# Designing a nanobody against a DUF2948 family protein

The target was a DUF2948 family protein from Alphaproteobacteria.

Target sequence: MNDRQKLAALDLADLTVLSSLLQDATVLVGDMGYDAEAEQFMLVAARFITEDDHNRRRLMGVNIDGVKRARRYGIDLNRKEDVLSLLSVTFSGMSVDLTFSGDAMLTLETDQIRVFAADLDEGWVTGFQPSHNSD

Starting nanobody, numbered sequentially along the chain: EVQLVESGGGQVETGGSLRLSCQASGSTSRINLMAWFRQRPGKEREFVATIMLRGGTATYGSSVKGRFTISRDNAKSTVYLQMNSLKPEDTAVYYCYALRGRGESWGQGTQVTVSS

This is the structural model for those sequences.
């Protein structure tokens, strides 16, 4: 069995663990998506693997359910090659909020926490990322 | 409840090509991302490629970048893996993967054998 992290966040304590796993993760704008019909928001993040001590990152897919509306601040969805640094994931009672560096933010309106996240790869050493080809 | 069925595996010579397919059935509208993993003999499963089904880009493992291409046909709930310039170290069982809103699903796997 691989060492993949998987997390279902259903309350504030779970969300705090998820936020810690995603601290300083990088997210390409083109790897975000909102499906209003399914009420789902998804992103792919390159998270830091802290237990490794070798500056390794690993891709994690994050699905957020029950999202009635997604609002953005400081993010241009047309610039799919832009990279954002995720600082925190929090819940206000009315939304799950993703706060990024540079005053960027996503507000995902929902009245409950229903998040599923799973590592997608084994990780790589940071400093060179040849795998992202936005077209 | 999603079922994933891989096909297209087989035996091929070094430098050859294969195309894998993975068809999803069941509650496929909840699938946001599909991916390929592989398990080489005696090794853990490792990431090969992923693609977001709703507007995302494709991402590849470093060992396959430039040789493998993932693509999708959302109308058929199918993803493909075009594998070119195959090497003996690409010999593995290849597994289809889907990330859903409430979990993940795995296929049963298809064997790829690259002979020297």
């Amino acid at each position: 069995m691989n060492d993949r992290q998987k997390l279902a966040a259903l309350d504030l304590a779970d969300l705090t663990v998820l936020s810690s796993l995603l601290q300083d993760a990088t997210v390409l704008v083109g790897d975000m998506g909102y499906d209003a019909e399914a009420e789902q928001f998804m992103l792919v993040a390159a998270r830091f693997i802290t237990e490794d001590d070798h500056n390794r990152r690993r891709l994690m897919g994050v699905n957020i359910d029950g999202v009635k509306r997604a609002r953005r601040y400081g993010i241009d969805l047309n610039r799919k090659e832009d990279v954002l640094s995720l600082l925190s994931v929090t819940f206000s009672g009315m939304s799950v909020d993703l706060t990024f560096s540079g005053d960027a933010m996503l507000t995902l309106e929902t009245d409950q926490i229903r998040v599923f996240a799973a590592d997608l790869d084994e990780g790589w050493v940071t400093g060179f990322q040849p795998s992202h080809n936005s077209d | 409840e999603v079922q994933l069925v891989e096909s297209g595996g087989g035996q091929v010579e070094t430098g050859g090509s294969l195309r894998l397919s993975c068809q999803a059935s069941g509650s496929t509208s909840r699938i946001n991302l599909m991916a390929w993993f592989r398990q080489r003999p005696g090794k853990e499963r490792e990431f090969v490629a992923t693609i977001m089904l709703r507007g995302g880009t494709a991402t590849y493992g470093s060992s396959v970048k430039g040789r493998f291409t993932i693509s999708r046909d959302n109308a058929k709930s199918t993803v493909y893996l075009q594998m070119n310039s195959l090497k003996p170290e690409d010999t593995a069982v290849y597994y289809c993967y889907a990330l859903r809103g409430r979990g993940e699903s795995w296929g049963q796997g298809t064997q790829v054998t690259v002979s020297s």

All structures and binding outcomes described here were estimated by computation, and none has been measured.

## The CDR1 and CDR2 loops

Trial 1 made three swaps in the starting nanobody: L to I at position 33 in CDR1, and R to V at position 54 and T to S at position 57 in CDR2. The result was a predicted gain in binding. The starting design had no reliable placement on the target, whereas this variant settled against its strands. Binder V54 lay against target G33 and M42, a surface suited to a compact hydrophobic side chain. Binder S57 hydrogen-bonded to target D31, and binder I33 grazed target L43, V44 and G61. No single swap could be credited, and all three were carried into the template, the best design so far, on which the next trial was built.

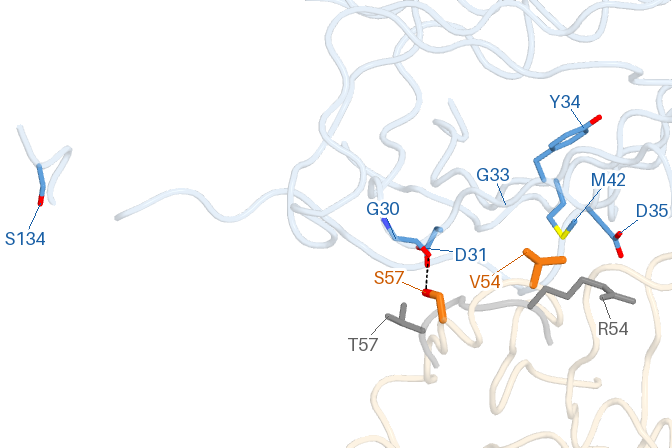
R to V at position 54 and T to S at position 57 near target D31, G33 and M42, with old side chains in gray, new ones in orange and target residues in blue. In every panel, a dashed line is a polar contact in that particular model; the text goes by what most predictions agree on, which may be fewer bonds.

## CDR3 and other contacts across the sheet

Trial 2 swapped L to F at position 99 in CDR3, and the variant scored below the template. Binder L99 had rested on target G61 and F116, but with phenylalanine the complex could not be modelled with confidence. A strand glycine leaves a hollow for a partner's side chain, and this one may have suited leucine better than a rigid ring. L99 stayed.

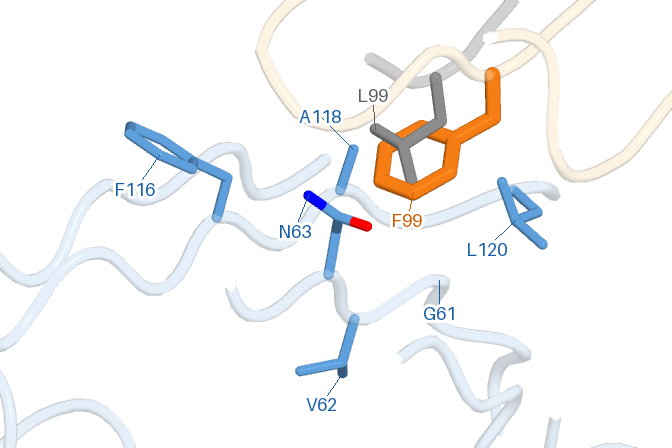
L to F at position 99, with target G61, F116 and A118.

Trial 3 combined R to N at position 30, T to L at position 59 and Y to K at position 97. Together they were predicted to impair binding severely. In the template, binder R30 formed a salt bridge with target D65, binder T59 leaned on target L59, and binder Y97 touched target R4 and L120. The variant had no dependable binding mode. With a contact altered in each of the three CDRs, this trial could not apportion the blame, and none of the swaps was kept.

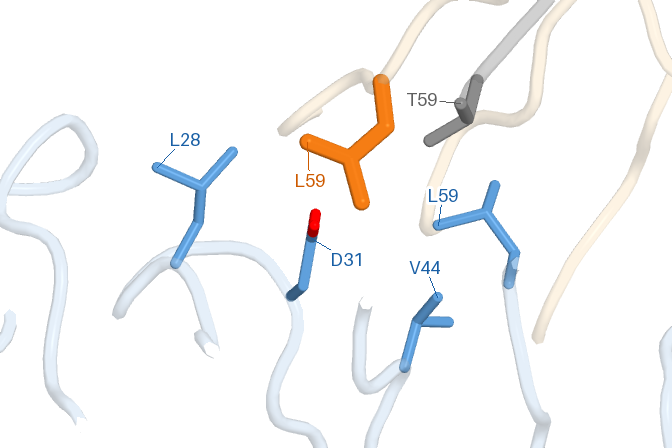
T to L at binder position 59, with target L28, D31, V44 and L59.

Trial 4 changed E to P at position 104 in CDR3, for a large predicted loss. Binder E104 had made salt bridges with target R4 and K6, and without it no convincing complex emerged. Proline cannot pair with those positive charges, and it also restricts the backbone, so either effect could have contributed. The template kept its glutamate.

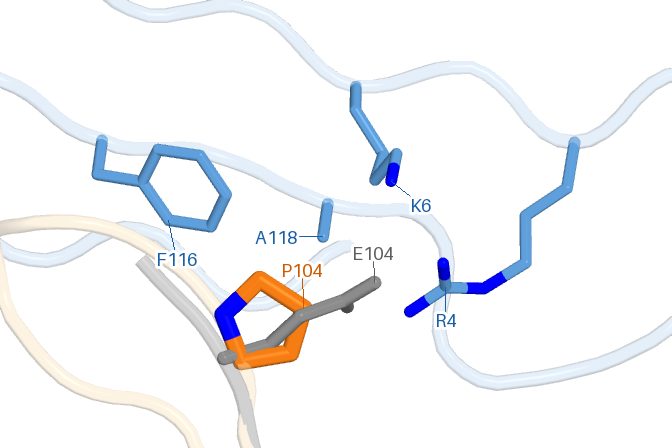
E to P at position 104, laid onto the template's pose, with target R4, K6 and F116.

Trial 5 tested Y to K at position 97 alone. It ranked far lower than the template. Binder Y97 had done two jobs, hydrogen-bonding to target R4 and covering the hydrophobic target L120. Lysine offered no ring and would have brought a positive charge near the arginine, which may explain why the model found no clear placement. This swap, also discarded, was enough by itself to produce a loss like that of trial 3, leaving the effects of the other two unknown.

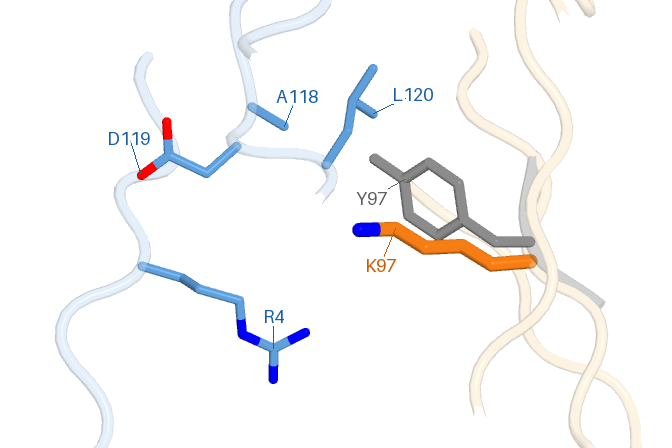
Y to K at position 97, with target R4, A118 and L120.

In trial 6, G to N at position 103 was predicted to destabilize the complex greatly. Binder G103 had only brushed target F116, yet the variant's position on the target became uncertain. So light a contact did not explain the loss. Glycine may have allowed a tight fit or a backbone turn that CDR3 needed, and it was retained.

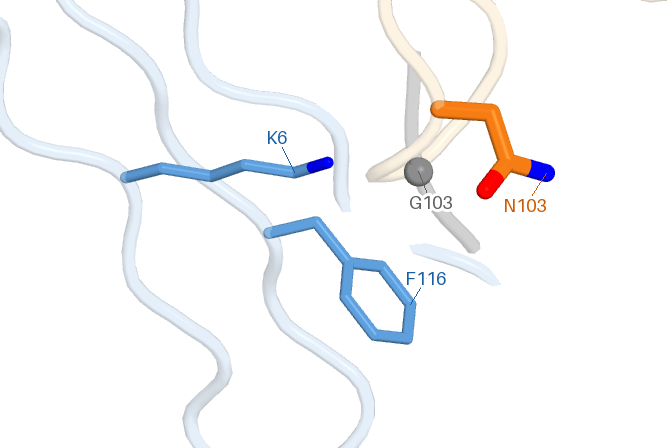
G to N at position 103, with target K6 and F116.

## CDR2 and the hydrophobic face of the sheet

Trial 7 made the same substitution in CDR2, G to N at position 55, and it scored above the template. Binder G55 had made no consistent contact, while N55 hydrogen-bonded to the backbone of target G30 and M32. Binder S57 also gained a hydrogen bond to target H132. An asparagine amide can both donate and accept hydrogen bonds, so it probably suited the exposed backbone where a target loop runs into a strand. N55 joined the template.

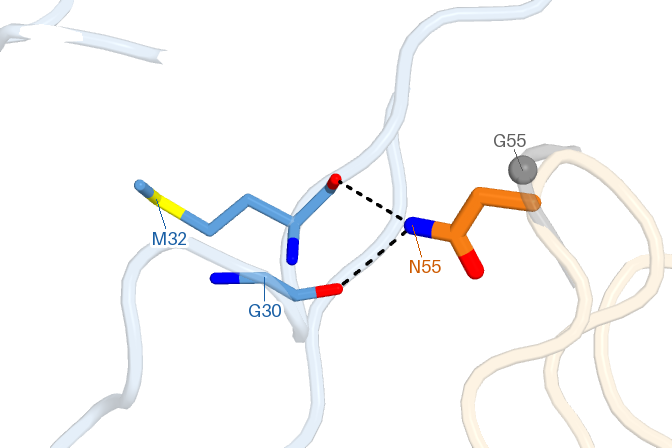
G to N at position 55, with target G30 and M32.

Trial 8 returned to L to F at position 99, now on the updated template, and brought a predicted loss. This time the complex could be modelled. Binder F99 kept leucine's contacts with target G61 and F116 and spread onto target V62, N63, A117 and A118, while the bond from binder S57 to target H132 disappeared. Wider contact did not mean a better design. The ring may have crowded the site, which would also fit trial 2, and leucine remained.

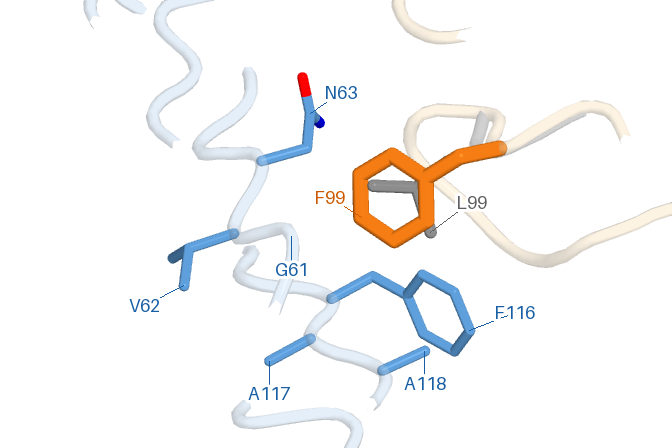
L to F at position 99, with target G61, V62, N63, F116, A117 and A118.

Trial 9 swapped M to I at position 52 in CDR2, which was predicted to improve binding. Binder M52 had lain across target D31, M32, M42 and L43. Isoleucine kept D31 and M42 and met V44 in place of the other two. Elsewhere, binder I33 came to rest on target M42 and binder T50 on target L120. The shorter, branched side chain may have let neighbouring residues sit closer to the sheet. The bond from binder S57 to target H132 vanished here too, so its loss was unlikely to be the whole explanation for trial 8. I52 was carried forward.

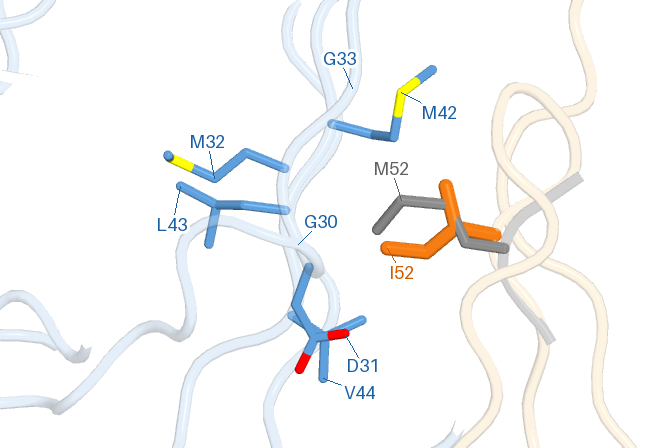
M to I at position 52, with target D31, M32, M42, L43 and V44.

## CDR1 and CDR3 around target Q40, N63 and F116

Trial 10 changed N to G at position 32 in CDR1, and the predicted gain was large. Binder N32 had pressed against target M42 and N63 and hydrogen-bonded to the latter, whereas glycine only skimmed target Q40, M42 and N63. The direct contacts thus did not explain the gain. Removing the side chain may have relieved crowding or freed the loop's backbone. Binder E46 also no longer sat near the like-charged target E122, which may have helped, and binder Y60 lost contact with target N133. G32 entered the template.

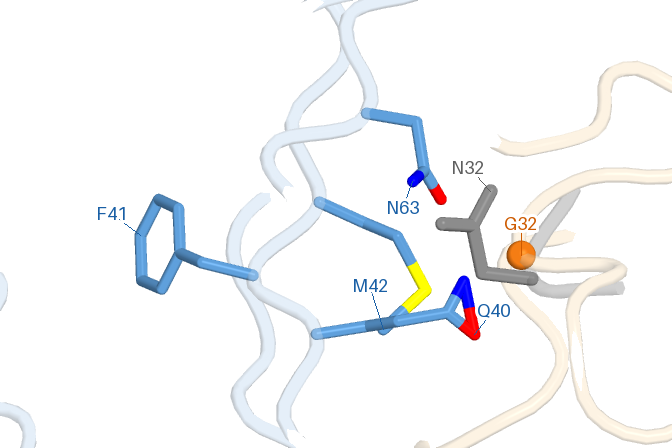
N to G at position 32, with target Q40, M42 and N63.

With G to A at position 103, trial 11 scored far below the template. Alanine lost glycine's light touch on target F116, and contacts shifted around it. Binder R30 gained a hydrogen bond to the backbone of target A38, the backbone of binder G101 bonded to target N63, and binder R102 met target F116. However, binder I33 left target M42, binder Y97 lost its bond to target R4, and binder L99 left target F116. Taken with trial 6, this suggested that even a methyl group at position 103 disturbed the seating of CDR3. Glycine stayed.

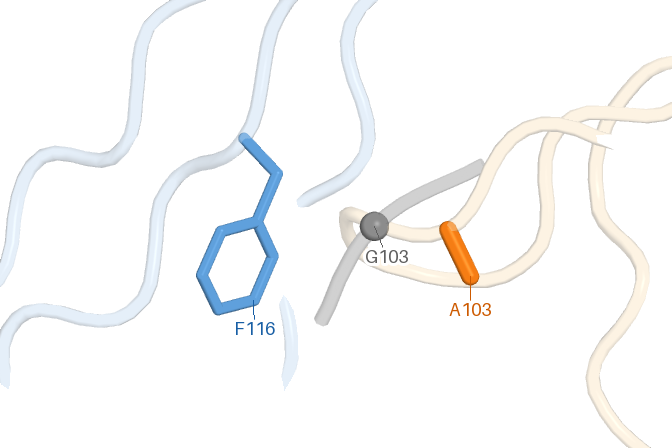
G to A at position 103, with target F116.

Trial 12 swapped G to T at position 101 in CDR3, leaving predicted binding essentially unchanged. Binder G101 had faint contacts with target N63, D65 and F116, and threonine sat more firmly against target Q40 and D65. A backbone hydrogen bond to target Q40 passed from binder R30 to binder S29. This polar patch apparently had room for a small polar side chain but did not reward it, so the template was unchanged.

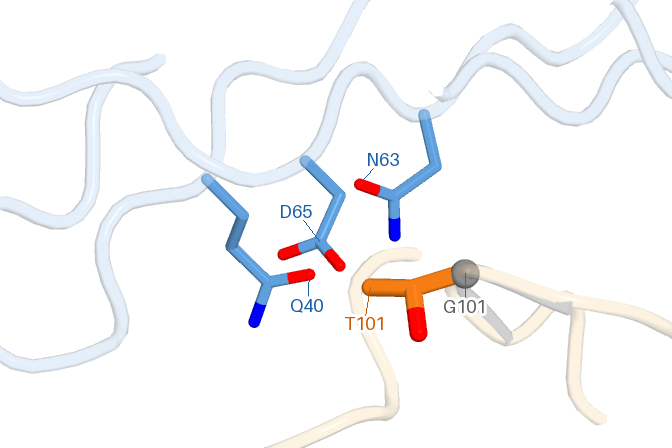
G to T at position 101, with target Q40, N63 and D65.

In trial 13, G to L at position 32 ranked much lower than the template. Binder G32 had lain lightly over target Q40, M42 and N63, and the leucine variant could not be placed reliably. Space here seemed limited: glycine fared best, asparagine may have partly offset its bulk with a hydrogen bond, and leucine's side chain could form none. G32 was kept.

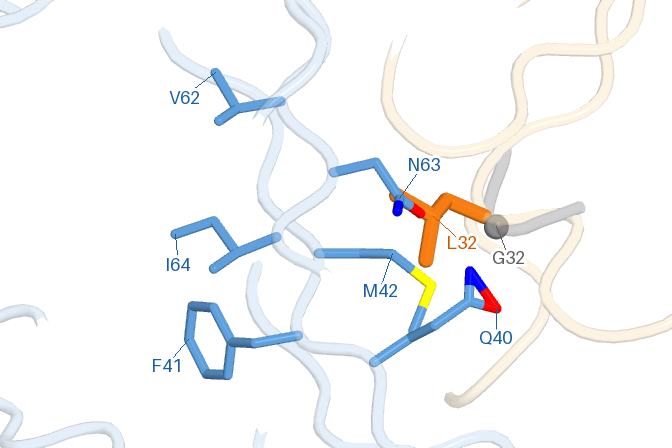
G to L at position 32, laid onto the template's pose, with target Q40, M42 and N63.

Trial 14 made three CDR3 swaps: Y to F at position 97, L to R at position 99 and G to S at position 101. The combination was predicted to destabilize the complex severely, and no trustworthy binding mode remained. Phenylalanine lacked the hydroxyl that suited binder Y97 to target R4, and arginine put a charge where binder L99 had met target G61 and F116. Serine seemed a less likely cause, since threonine had been tolerated there, but none of these swaps was tested alone. All were dropped.

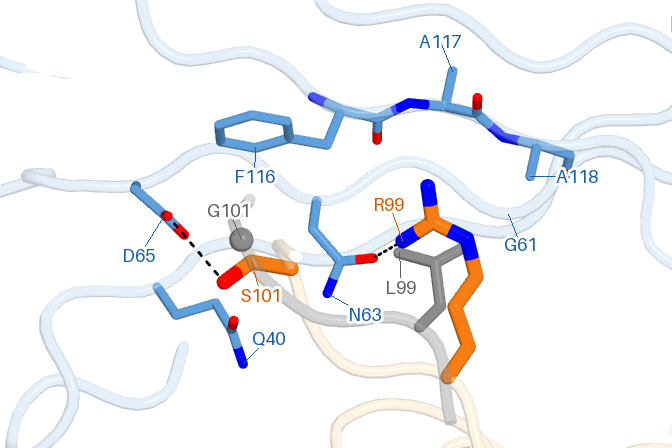
L to R at position 99 and G to S at position 101, with target Q40, G61, N63, D65 and F116.

Trial 15 exchanged I to L at position 31 in CDR1 and scored about level with the template. Both side chains only grazed target Q40. New contacts from binder R30 to target Q40 and from binder L99 to target A118 made no clear difference. The position appeared peripheral, and I31 stayed.

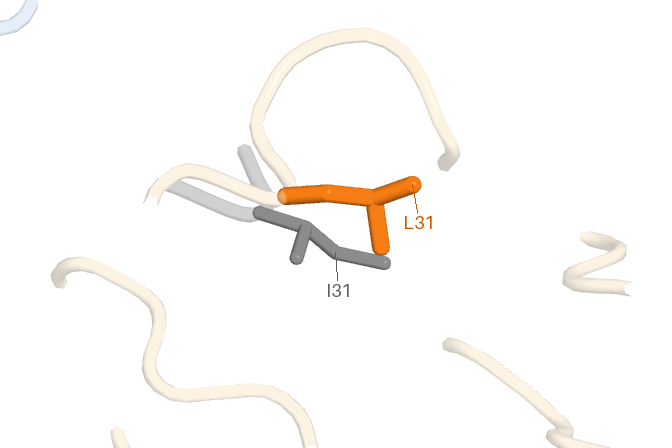
I to L at position 31, with no target residue near enough to be drawn.

## The whole complex

The best design came from trial 10 and carried G32, I33, I52, V54, N55 and S57. It ranked far higher than the starting nanobody, and its interface was predicted with confidence.

Final nanobody: EVQLVESGGGQVETGGSLRLSCQASGSTSRIGIMAWFRQRPGKEREFVATIILVNGSATYGSSVKGRFTISRDNAKSTVYLQMNSLKPEDTAVYYCYALRGRGESWGQGTQVTVSS

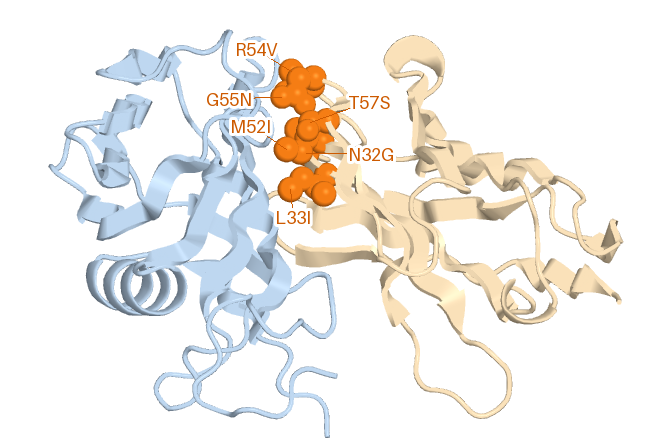
The final complex, with the target in pale blue, the binder in pale orange and side chains that differ from the start as orange spheres.

## What this target wants from a binder

The predictions favored medium-sized aliphatic side chains over the target's sheet: binder I33, I52 and V54 around target M42, and binder L99 on target G61 and F116. Of these, only positions 52 and 99 were tested individually. Binder F37, F47, T50 and T59 extended the modelled contact over target L59 and L120.

Around this surface, the predictions favored matched polar groups. Binder N55 and S57 hydrogen-bonded to the target's G30 to M32 segment, and binder Y97 joined target R4 while covering L120. Binder E104 paired with target R4 and K6, and binder R30 with target D65, although R30 was never changed alone.

Glycine was preferred at binder positions 32 and 103, while positions 31 and 101 tolerated the modest swaps tried. The changes to avoid, according to the predictions, were a side chain at 32 or 103, phenylalanine at 99, lysine at 97 and proline at 104.